The target is a DUF1330 domain-containing protein from Actinomycetes.

Target sequence: MAITLCVLLWAAEGEGETLGAYESDVLTLVPAHGGRVLQRVTNVAHTDDAAHGGVQPTEVQIIEMPDEDALAAYIADPARAGRLDVRERAVARTEILRVRPVD

Starting nanobody, numbered sequentially along the chain: DVQLVESGGGLVQPGGSLRLSCAASGFTGDYDLEGWFRQAPGKEREFIGAILPSIGKIFYAISEKGRFTISRDNSKNTLYLQMNSLRPEDTAVYYCAKLVVTFGSPNAEKLYWGQGTLVTVSS

Folding the sequences together gives this model.
Amino acid sequence: MAITLCVLLWAAEGEGETLGAYESDVLTLVPAHGGRVLQRVTNVAHTDDAAHGGVQPTEVQIIEMPDEDALAAYIADPARAGRLDVRERAVARTEILRVRPVD
Amino acid sequence: DVQLVESGGGLVQPGGSLRLSCAASGFTGDYDLEGWFRQAPGKEREFIGAILPSIGKIFYAISEKGRFTISRDNSKNTLYLQMNSLRPEDTAVYYCAKLVVTFGSPNAEKLYWGQGTLVTVSS
Repeated sequence: MAITLCVLLWAAEGEGETLGAYESDVLTLVPAHGGRVLQRVTNVAHTDDAAHGGVQPTEVQIIEMPDEDALAAYIADPARAGRLDVRERAVARTEILRVRPVD
Repeated sequence: DVQLVESGGGLVQPGGSLRLSCAASGFTGDYDLEGWFRQAPGKEREFIGAILPSIGKIFYAISEKGRFTISRDNSKNTLYLQMNSLRPEDTAVYYCAKLVVTFGSPNAEKLYWGQGTLVTVSS
């Protein structure tokens, strides 16, 4: 059963560009695990980021993975896992929702 | 309360072996990834490998020609790194890490680090 995720990301203070670059790199792994990045958007209303991120997210992504095993493999991909220290510096907060399209 | 407790580091001669342990407690989440990193003096932290406990799959980032092996004892919630045929260039602080993914949480993806354990390979 396909899994659709809504990922909301808050950049750490001063790390908006780092977050963008990190996400651009790791999202290339989504197709490698049979998934798709359906949409990736940045919040045009963002201004100064707080240390834990602002009230609104910096970036929102809609990602589809074919099943739970594919999602787990993406999370564990060595290319992603090897950059977790970069993620920790750049991303102050993450929320992930399981979602479905509304017709 | 969450804890990662590393052990097993120390001084070893070249060609020797060590087994590092990382006991985890207090973690809850939908997915987790457990792994080993190391940091040699003057160098950036380097990924060694990880295990995805939910499916038992192990991933390695370093080709040590089979010298390092990751395993897990699920009953003790403990991650291991078996290091064989150690060389002076393996001298580093070794860290375990745990990435916890929790859907619907305000911290849906959180990375935790242990304190590190020093491995010194020298005569």

Nothing here is measured in an assay: structures and effects on binding alike are a model's predictions.

## Mutant 1: A108W

Does A108W, in CDR3, hurt or help the nanobody's binding to the target?

Result: It is predicted to hurt.

The binder's Ala108 lies against a target strand, making a backbone-to-backbone hydrogen bond with Thr94 and touching Thr94, Glu95 and Ile96. With tryptophan here, the model finds no reliable bound arrangement. Backbones this close probably leave little room for a large ring. The starting sequence remains the working design.

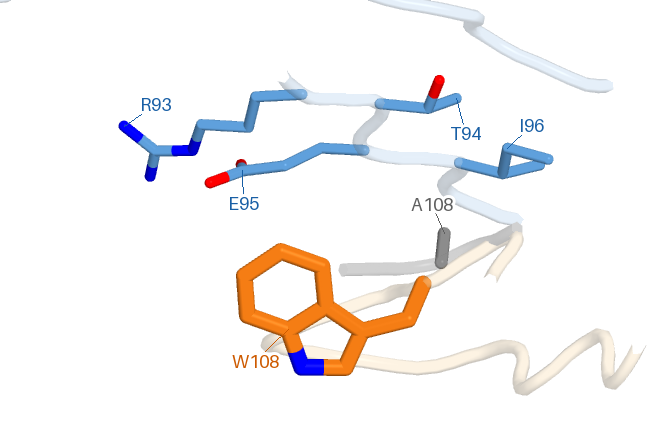
A108W beside target residues Arg93 to Ile96, with the old side chain in gray, the new one in orange and the target's residues in blue. Each close-up shows one of several predicted models, with close polar atoms joined by dashes; the description keeps to bonds found in a majority of the models.

## Mutant 2: A108K

Does the A108K mutant hold on to the target more tightly?

Result: Seemingly not; its predicted grip loosens.

Lysine is slimmer and more flexible than tryptophan, yet alanine's fit against the target strand again gives way to an uncertain placement. Both replacements are much longer than alanine, which suggests a limit on size. Ala108 stays.

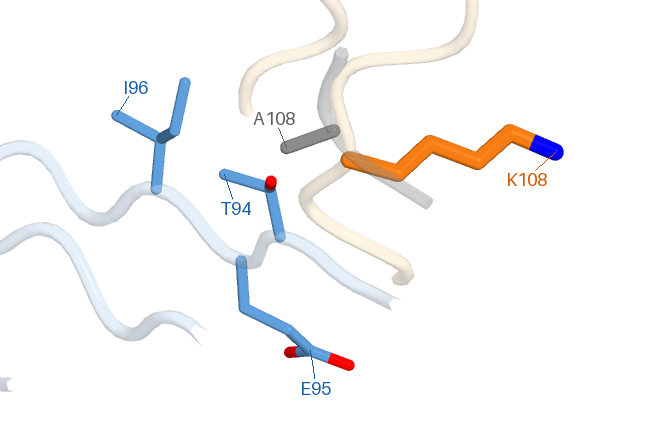
A108K with the target's Thr94, Glu95 and Ile96.

## Mutant 3: F103N

Gain, loss or no change from F103N?

Result: A predicted loss.

Phe103, in CDR3, rests on the target's Ile96 and Arg98, further along the same strand. The asparagine mutant cannot be positioned with confidence. A small polar amide is probably a poor cover for the hydrophobic Ile96, and the mutation is dropped.

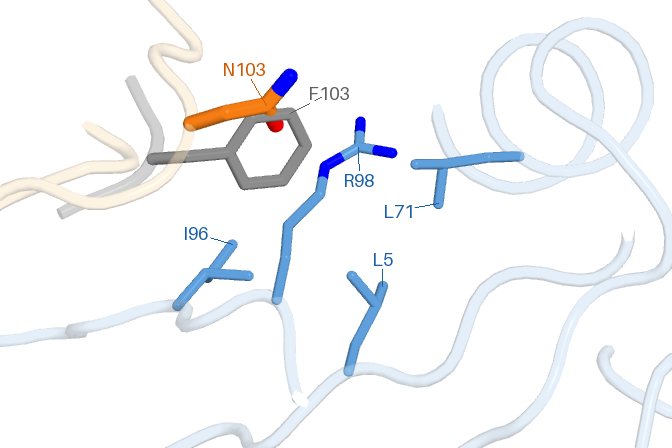
F103N among the target's Leu5, Leu71, Ile96 and Arg98.

## Mutant 4: L52F

What is the consequence of L52F for binding?

Result: Reduced binding, as modelled.

Leu52, in CDR2, meets Ala72 and Ala76 on a target helix. Such short side chains let a partner come close, and a rigid aromatic ring may not fit where leucine does. That is tentative, since the mutant yields no trustworthy complex to inspect. Leu52 is kept.

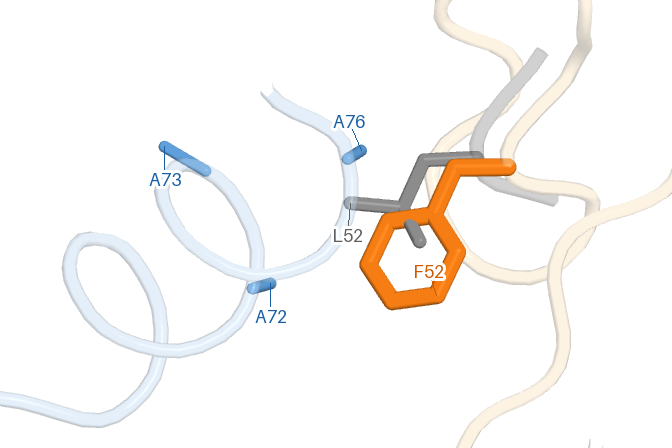
L52F with the target's Ala72, Ala73 and Ala76.

## Mutant 5: N107D

Does N107D hurt or help binding?

Result: Neither, by prediction.

Asn107, in CDR3, only grazes the target's Arg93 and Thr94. Aspartate grazes just Thr94, while the binder's neighbouring Ala108 loses its packing against that residue. A negative charge near an arginine might look attractive, but no salt bridge appears. The working design is unchanged.

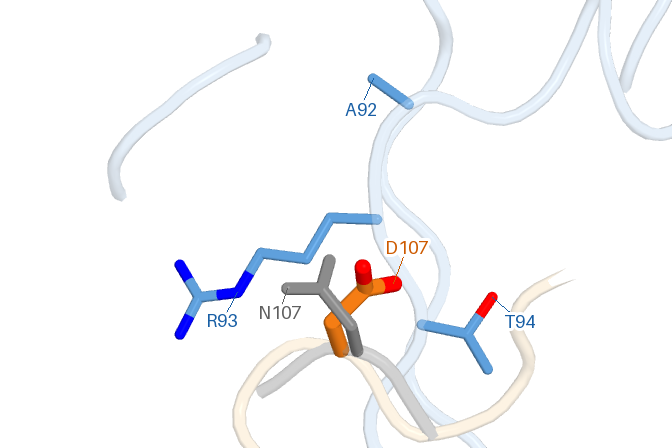
N107D near the target's Ala92, Arg93 and Thr94.

## Mutant 6: E109Q

Does E109Q give the nanobody a tighter hold?

Result: Seemingly not; the computed grip stays similar.

Glu109, in CDR3, forms salt bridges with the target's Arg80 and Arg87 and leans on Arg87 and Thr94. Neutral glutamine gives up the bridges and the Thr94 contact, but hydrogen-bonds to Arg80 and still lies against Arg87. The charge may bring little net benefit, because charged groups pay heavily to shed water. Glu109 stays.

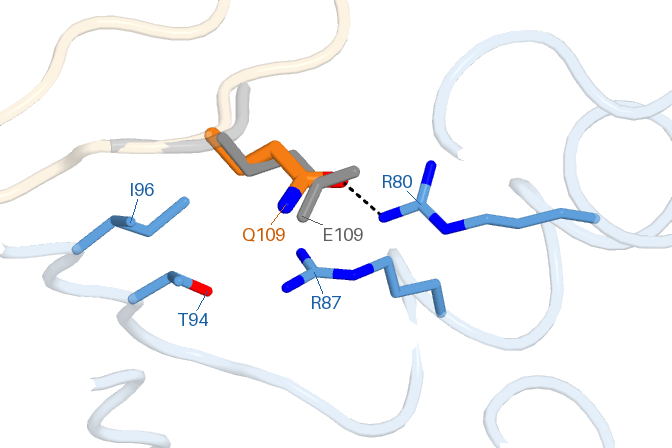
E109Q with the target's Arg80, Arg87, Thr94 and Ile96.

## Mutant 7: L111V

Gain, loss or no change from L111V?

Result: A predicted gain.

Leu111, late in CDR3, touches Leu84 and Glu88 in a helical part of the target. Valine keeps only the contact with Leu84, so the contacts alone do not explain the improvement. Its shorter, beta-branched side chain may sit more easily here or steady the loop. L111V enters the working design.

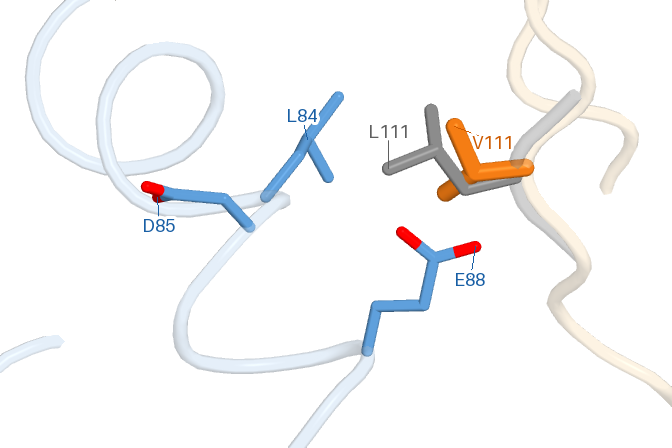
L111V beside the target's Leu84, Asp85 and Glu88.

## Mutant 8: Y31W

What does Y31W mean for binding to the target?

Result: Reduced binding is expected.

Tyr31, in CDR1, hydrogen-bonds to the target's Glu68 and covers a hydrophobic helix patch of Leu71, Ala72 and Ile75. Tryptophan retains Ala72 and Ile75 but loses both Leu71 and the hydrogen bond. The larger ring system seems to match this patch less well, and it is not carried forward.

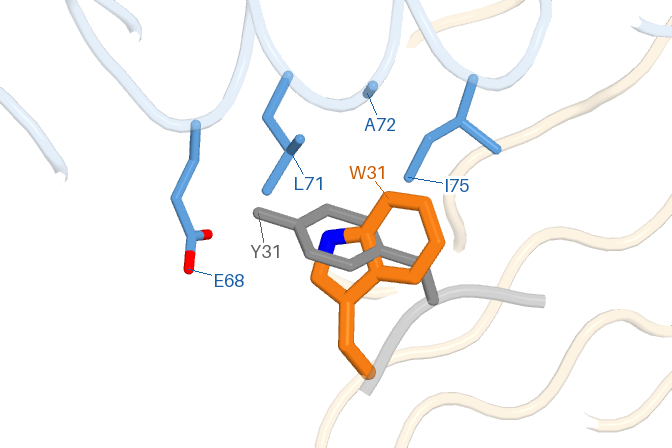
Y31W with the target's Glu68, Leu71, Ala72 and Ile75.

## Mutant 9: P106D

Does P106D hurt or help the interaction?

Result: Neither, according to the model.

Pro106, in CDR3, hydrogen-bonds to the target's Arg93 through its own backbone, and aspartate does the same. That may be why such different side chains are tolerated. The binder's Asn107 also gains a hydrogen bond to the backbone of target Thr94, without evident benefit. Pro106 remains.

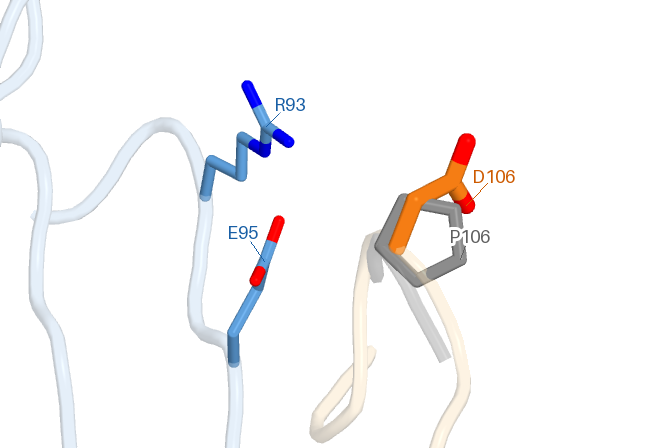
P106D near the target's Arg93 and Glu95.

## Mutant 10: L99Y

Does the L99Y mutant grip the target more firmly?

Result: Seemingly not; its modelled hold is about the same.

Leu99, in CDR3, contacts the target's Leu84. Tyrosine preserves that contact, reaches the target's Ile75 and hydrogen-bonds to Arg80. The cost of accommodating the ring and its hydroxyl may cancel these additions: more contact need not mean better predicted binding. The working design keeps Leu99.

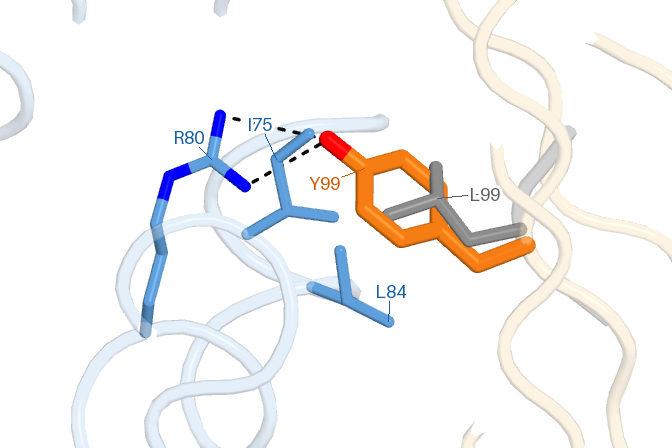
L99Y with the target's Ile75, Arg80 and Leu84.

## Mutant 11: F103I

Gain, loss or no change from F103I?

Result: A computed gain.

Isoleucine lets go of the target's Arg98 but stays on Ile96. Elsewhere, the binder's framework residue Phe37 comes into contact with target Gly82. Unlike asparagine, isoleucine keeps position 103 hydrophobic, and its compact shape may let the nanobody settle better as a whole. F103I joins L111V in the working design.

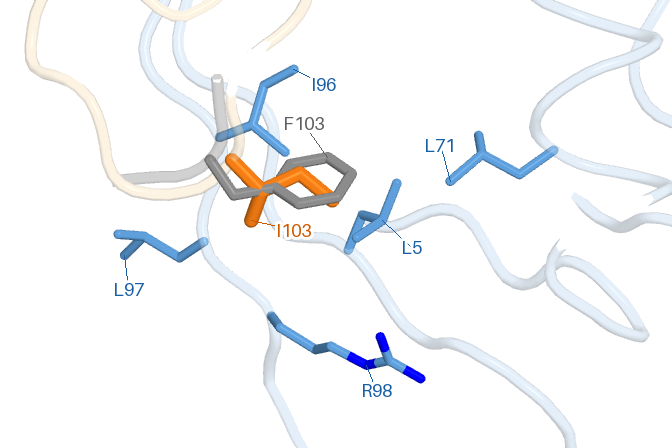
F103I among the target's Leu5, Leu71, Ile96, Leu97 and Arg98.

## Mutant 12: I103V

What is the binding consequence of I103V?

Result: Reduced binding, by prediction.

Valine touches the target's Ile96 just as isoleucine does, so no lost partner accounts for the difference. Being one carbon smaller, it plausibly fills the space less completely. Ile103 stays.

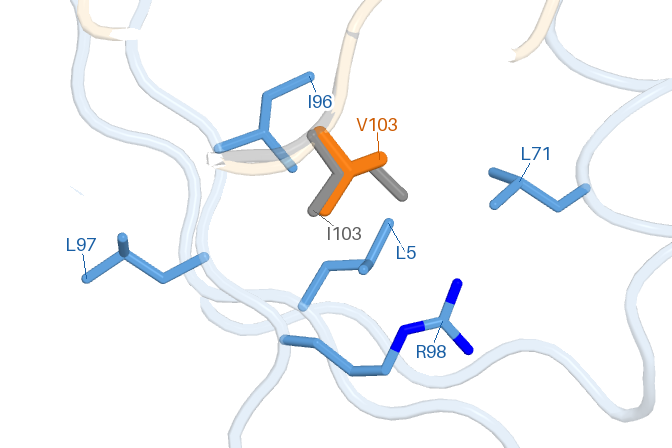
I103V with the target's Ile96 and nearby Leu5, Leu71, Leu97 and Arg98.

## Mutant 13: Y31I

Does Y31I hurt or help binding?

Result: It is predicted to help.

Isoleucine gives up tyrosine's hydrogen bond to the target's Glu68 but still covers Leu71, Ala72 and Ile75. The binder's Val111 also picks up contact with target Glu88. Tryptophan loses the same hydrogen bond with the opposite outcome, so the fit to the hydrophobic patch probably matters more than the bond. The working design becomes Y31I+F103I+L111V.

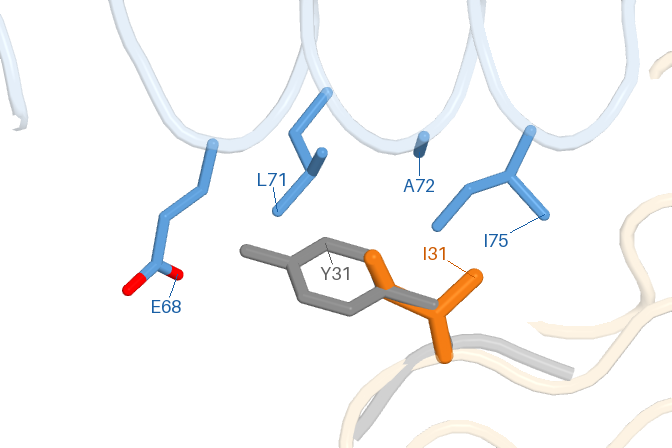
Y31I beside the target's Glu68, Leu71, Ala72 and Ile75.

## Mutant 14: N107D

On this working design, does N107D tighten the hold on the target?

Result: Seemingly not; the predicted grip stays similar.

Asparagine and aspartate both merely brush the target's Arg93 and Thr94. The same outcome in two backgrounds suggests that this side chain contributes little to the interface. Asn107 is retained.

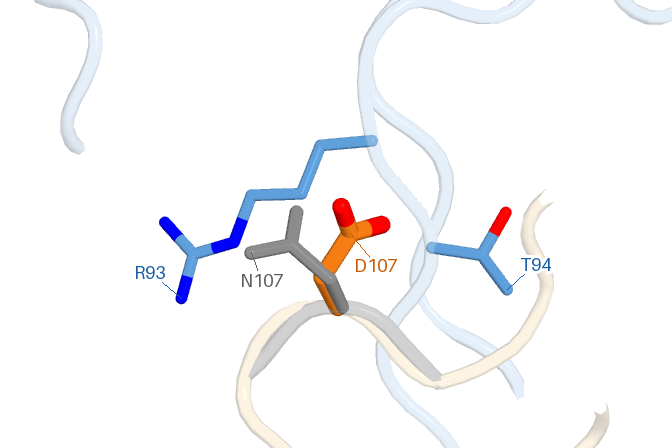
N107D with the target's Arg93 and Thr94.

## Mutant 15: G104W

Gain, loss or no change from G104W?

Result: A large predicted loss.

Gly104, in CDR3, makes a backbone-to-backbone hydrogen bond with the target's Ile96. Tryptophan keeps it and adds contact with target Leu97, while the binder's Val111 parts from target Glu88. These changes hardly explain so great a drop. Glycine can adopt backbone angles that strain other residues, and the loop may need that freedom to follow the strand. Gly104 stays.

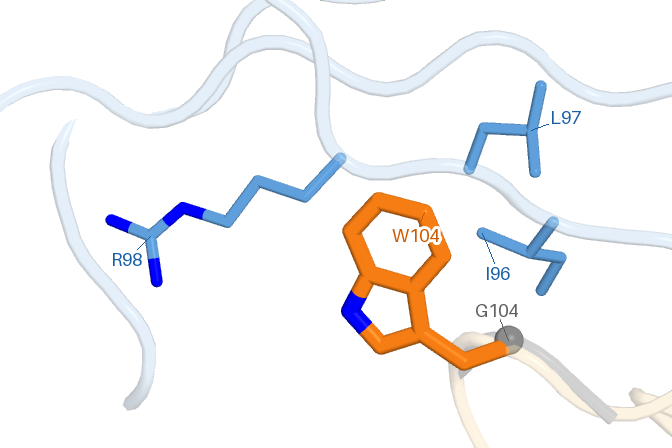
G104W along the target's Ile96, Leu97 and Arg98.

## Mutant 16: L33I

What does L33I do to binding?

Result: Reduced binding, as computed.

Leu33, in CDR1, sits on the target's Ala76, and isoleucine reaches Ile75 as well. Other contacts shift: the binder's Ile31 trades target Ile75 for Glu68, and its Phe59 and Leu99 gain target Ala73 and Ile75, respectively. Its Phe37 and Phe47 both lose target Gly82. Moving the branch point may tilt the binder away from that framework contact. Leu33 is kept.

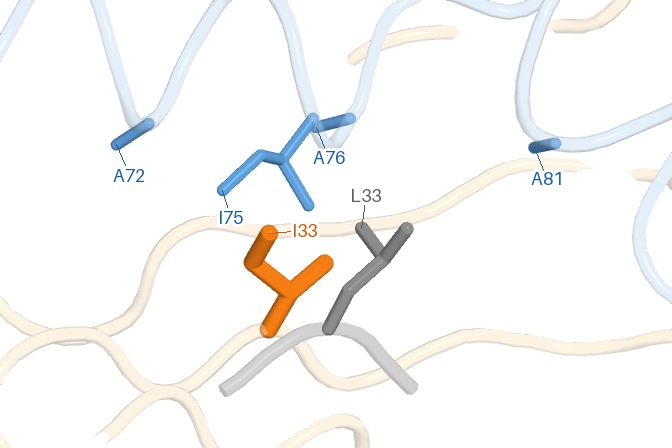
L33I with the target's Ala72, Ile75, Ala76 and Ala81.

## Mutant 17: I103F

Does I103F, restoring the starting residue, hurt or help?

Result: It hurts, in the model.

Phenylalanine touches the target's Leu71 and Arg98 in addition to Ile96. In the binder's framework, however, Phe37 loses target Gly82 and Trp113 loses target Asp85. This mirrors F103I and supports the idea that the ring makes local contacts at the expense of the overall fit. Ile103 remains.

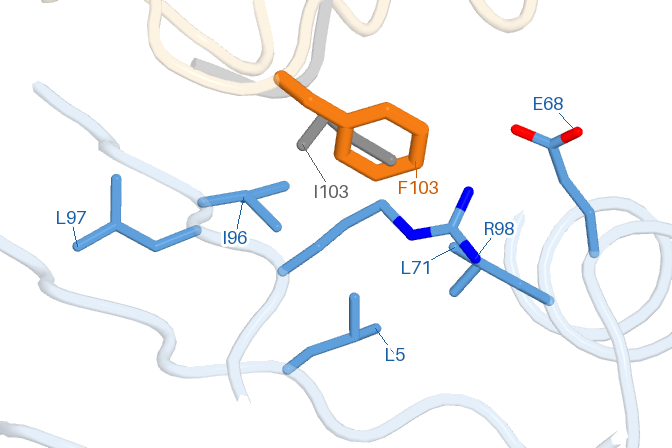
I103F among the target's Leu5, Glu68, Leu71, Ile96, Leu97 and Arg98.

## What does this target want from a binder?

The best design of the series is Y31I+F103I+L111V. It is predicted to bind far better than the start, and its interface is modelled with confidence.

Final sequence: DVQLVESGGGLVQPGGSLRLSCAASGFTGDIDLEGWFRQAPGKEREFIGAILPSIGKIFYAISEKGRFTISRDNSKNTLYLQMNSLRPEDTAVYYCAKLVVTIGSPNAEKVYWGQGTLVTVSS

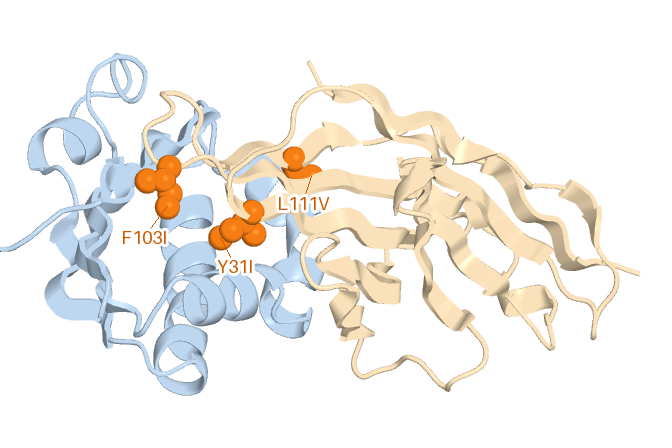
The whole final complex, with the target in pale blue, the binder in pale orange and the side chains that differ from the start as orange spheres.

On the target's helices, the predictions favor closely fitted aliphatic side chains: binder Ile31 over Leu71, Ala72 and Ile75, binder Leu33 and Leu52 around Ala76, and binder Val111 against Leu84 and Glu88. The nanobody's Phe37, Phe47, Phe59, Val101 and Trp113 complete this surface, though no mutant tests them.

Along the target strand from Arg93 to Ile96, they favor a CDR3 that hydrogen-bonds through its backbone, with glycine at 104, alanine at 108 and isoleucine at 103. Binder positions 99, 106, 107 and 109 tolerate the replacements tried, even the removal of Glu109's salt bridges.

The predictions argue against bulky residues at binder positions 104 and 108, tryptophan at 31, phenylalanine at 52, isoleucine at 33, and a polar, smaller or aromatic substitute for Ile103. Across the series, they appear to reward a matching shape more than added contacts.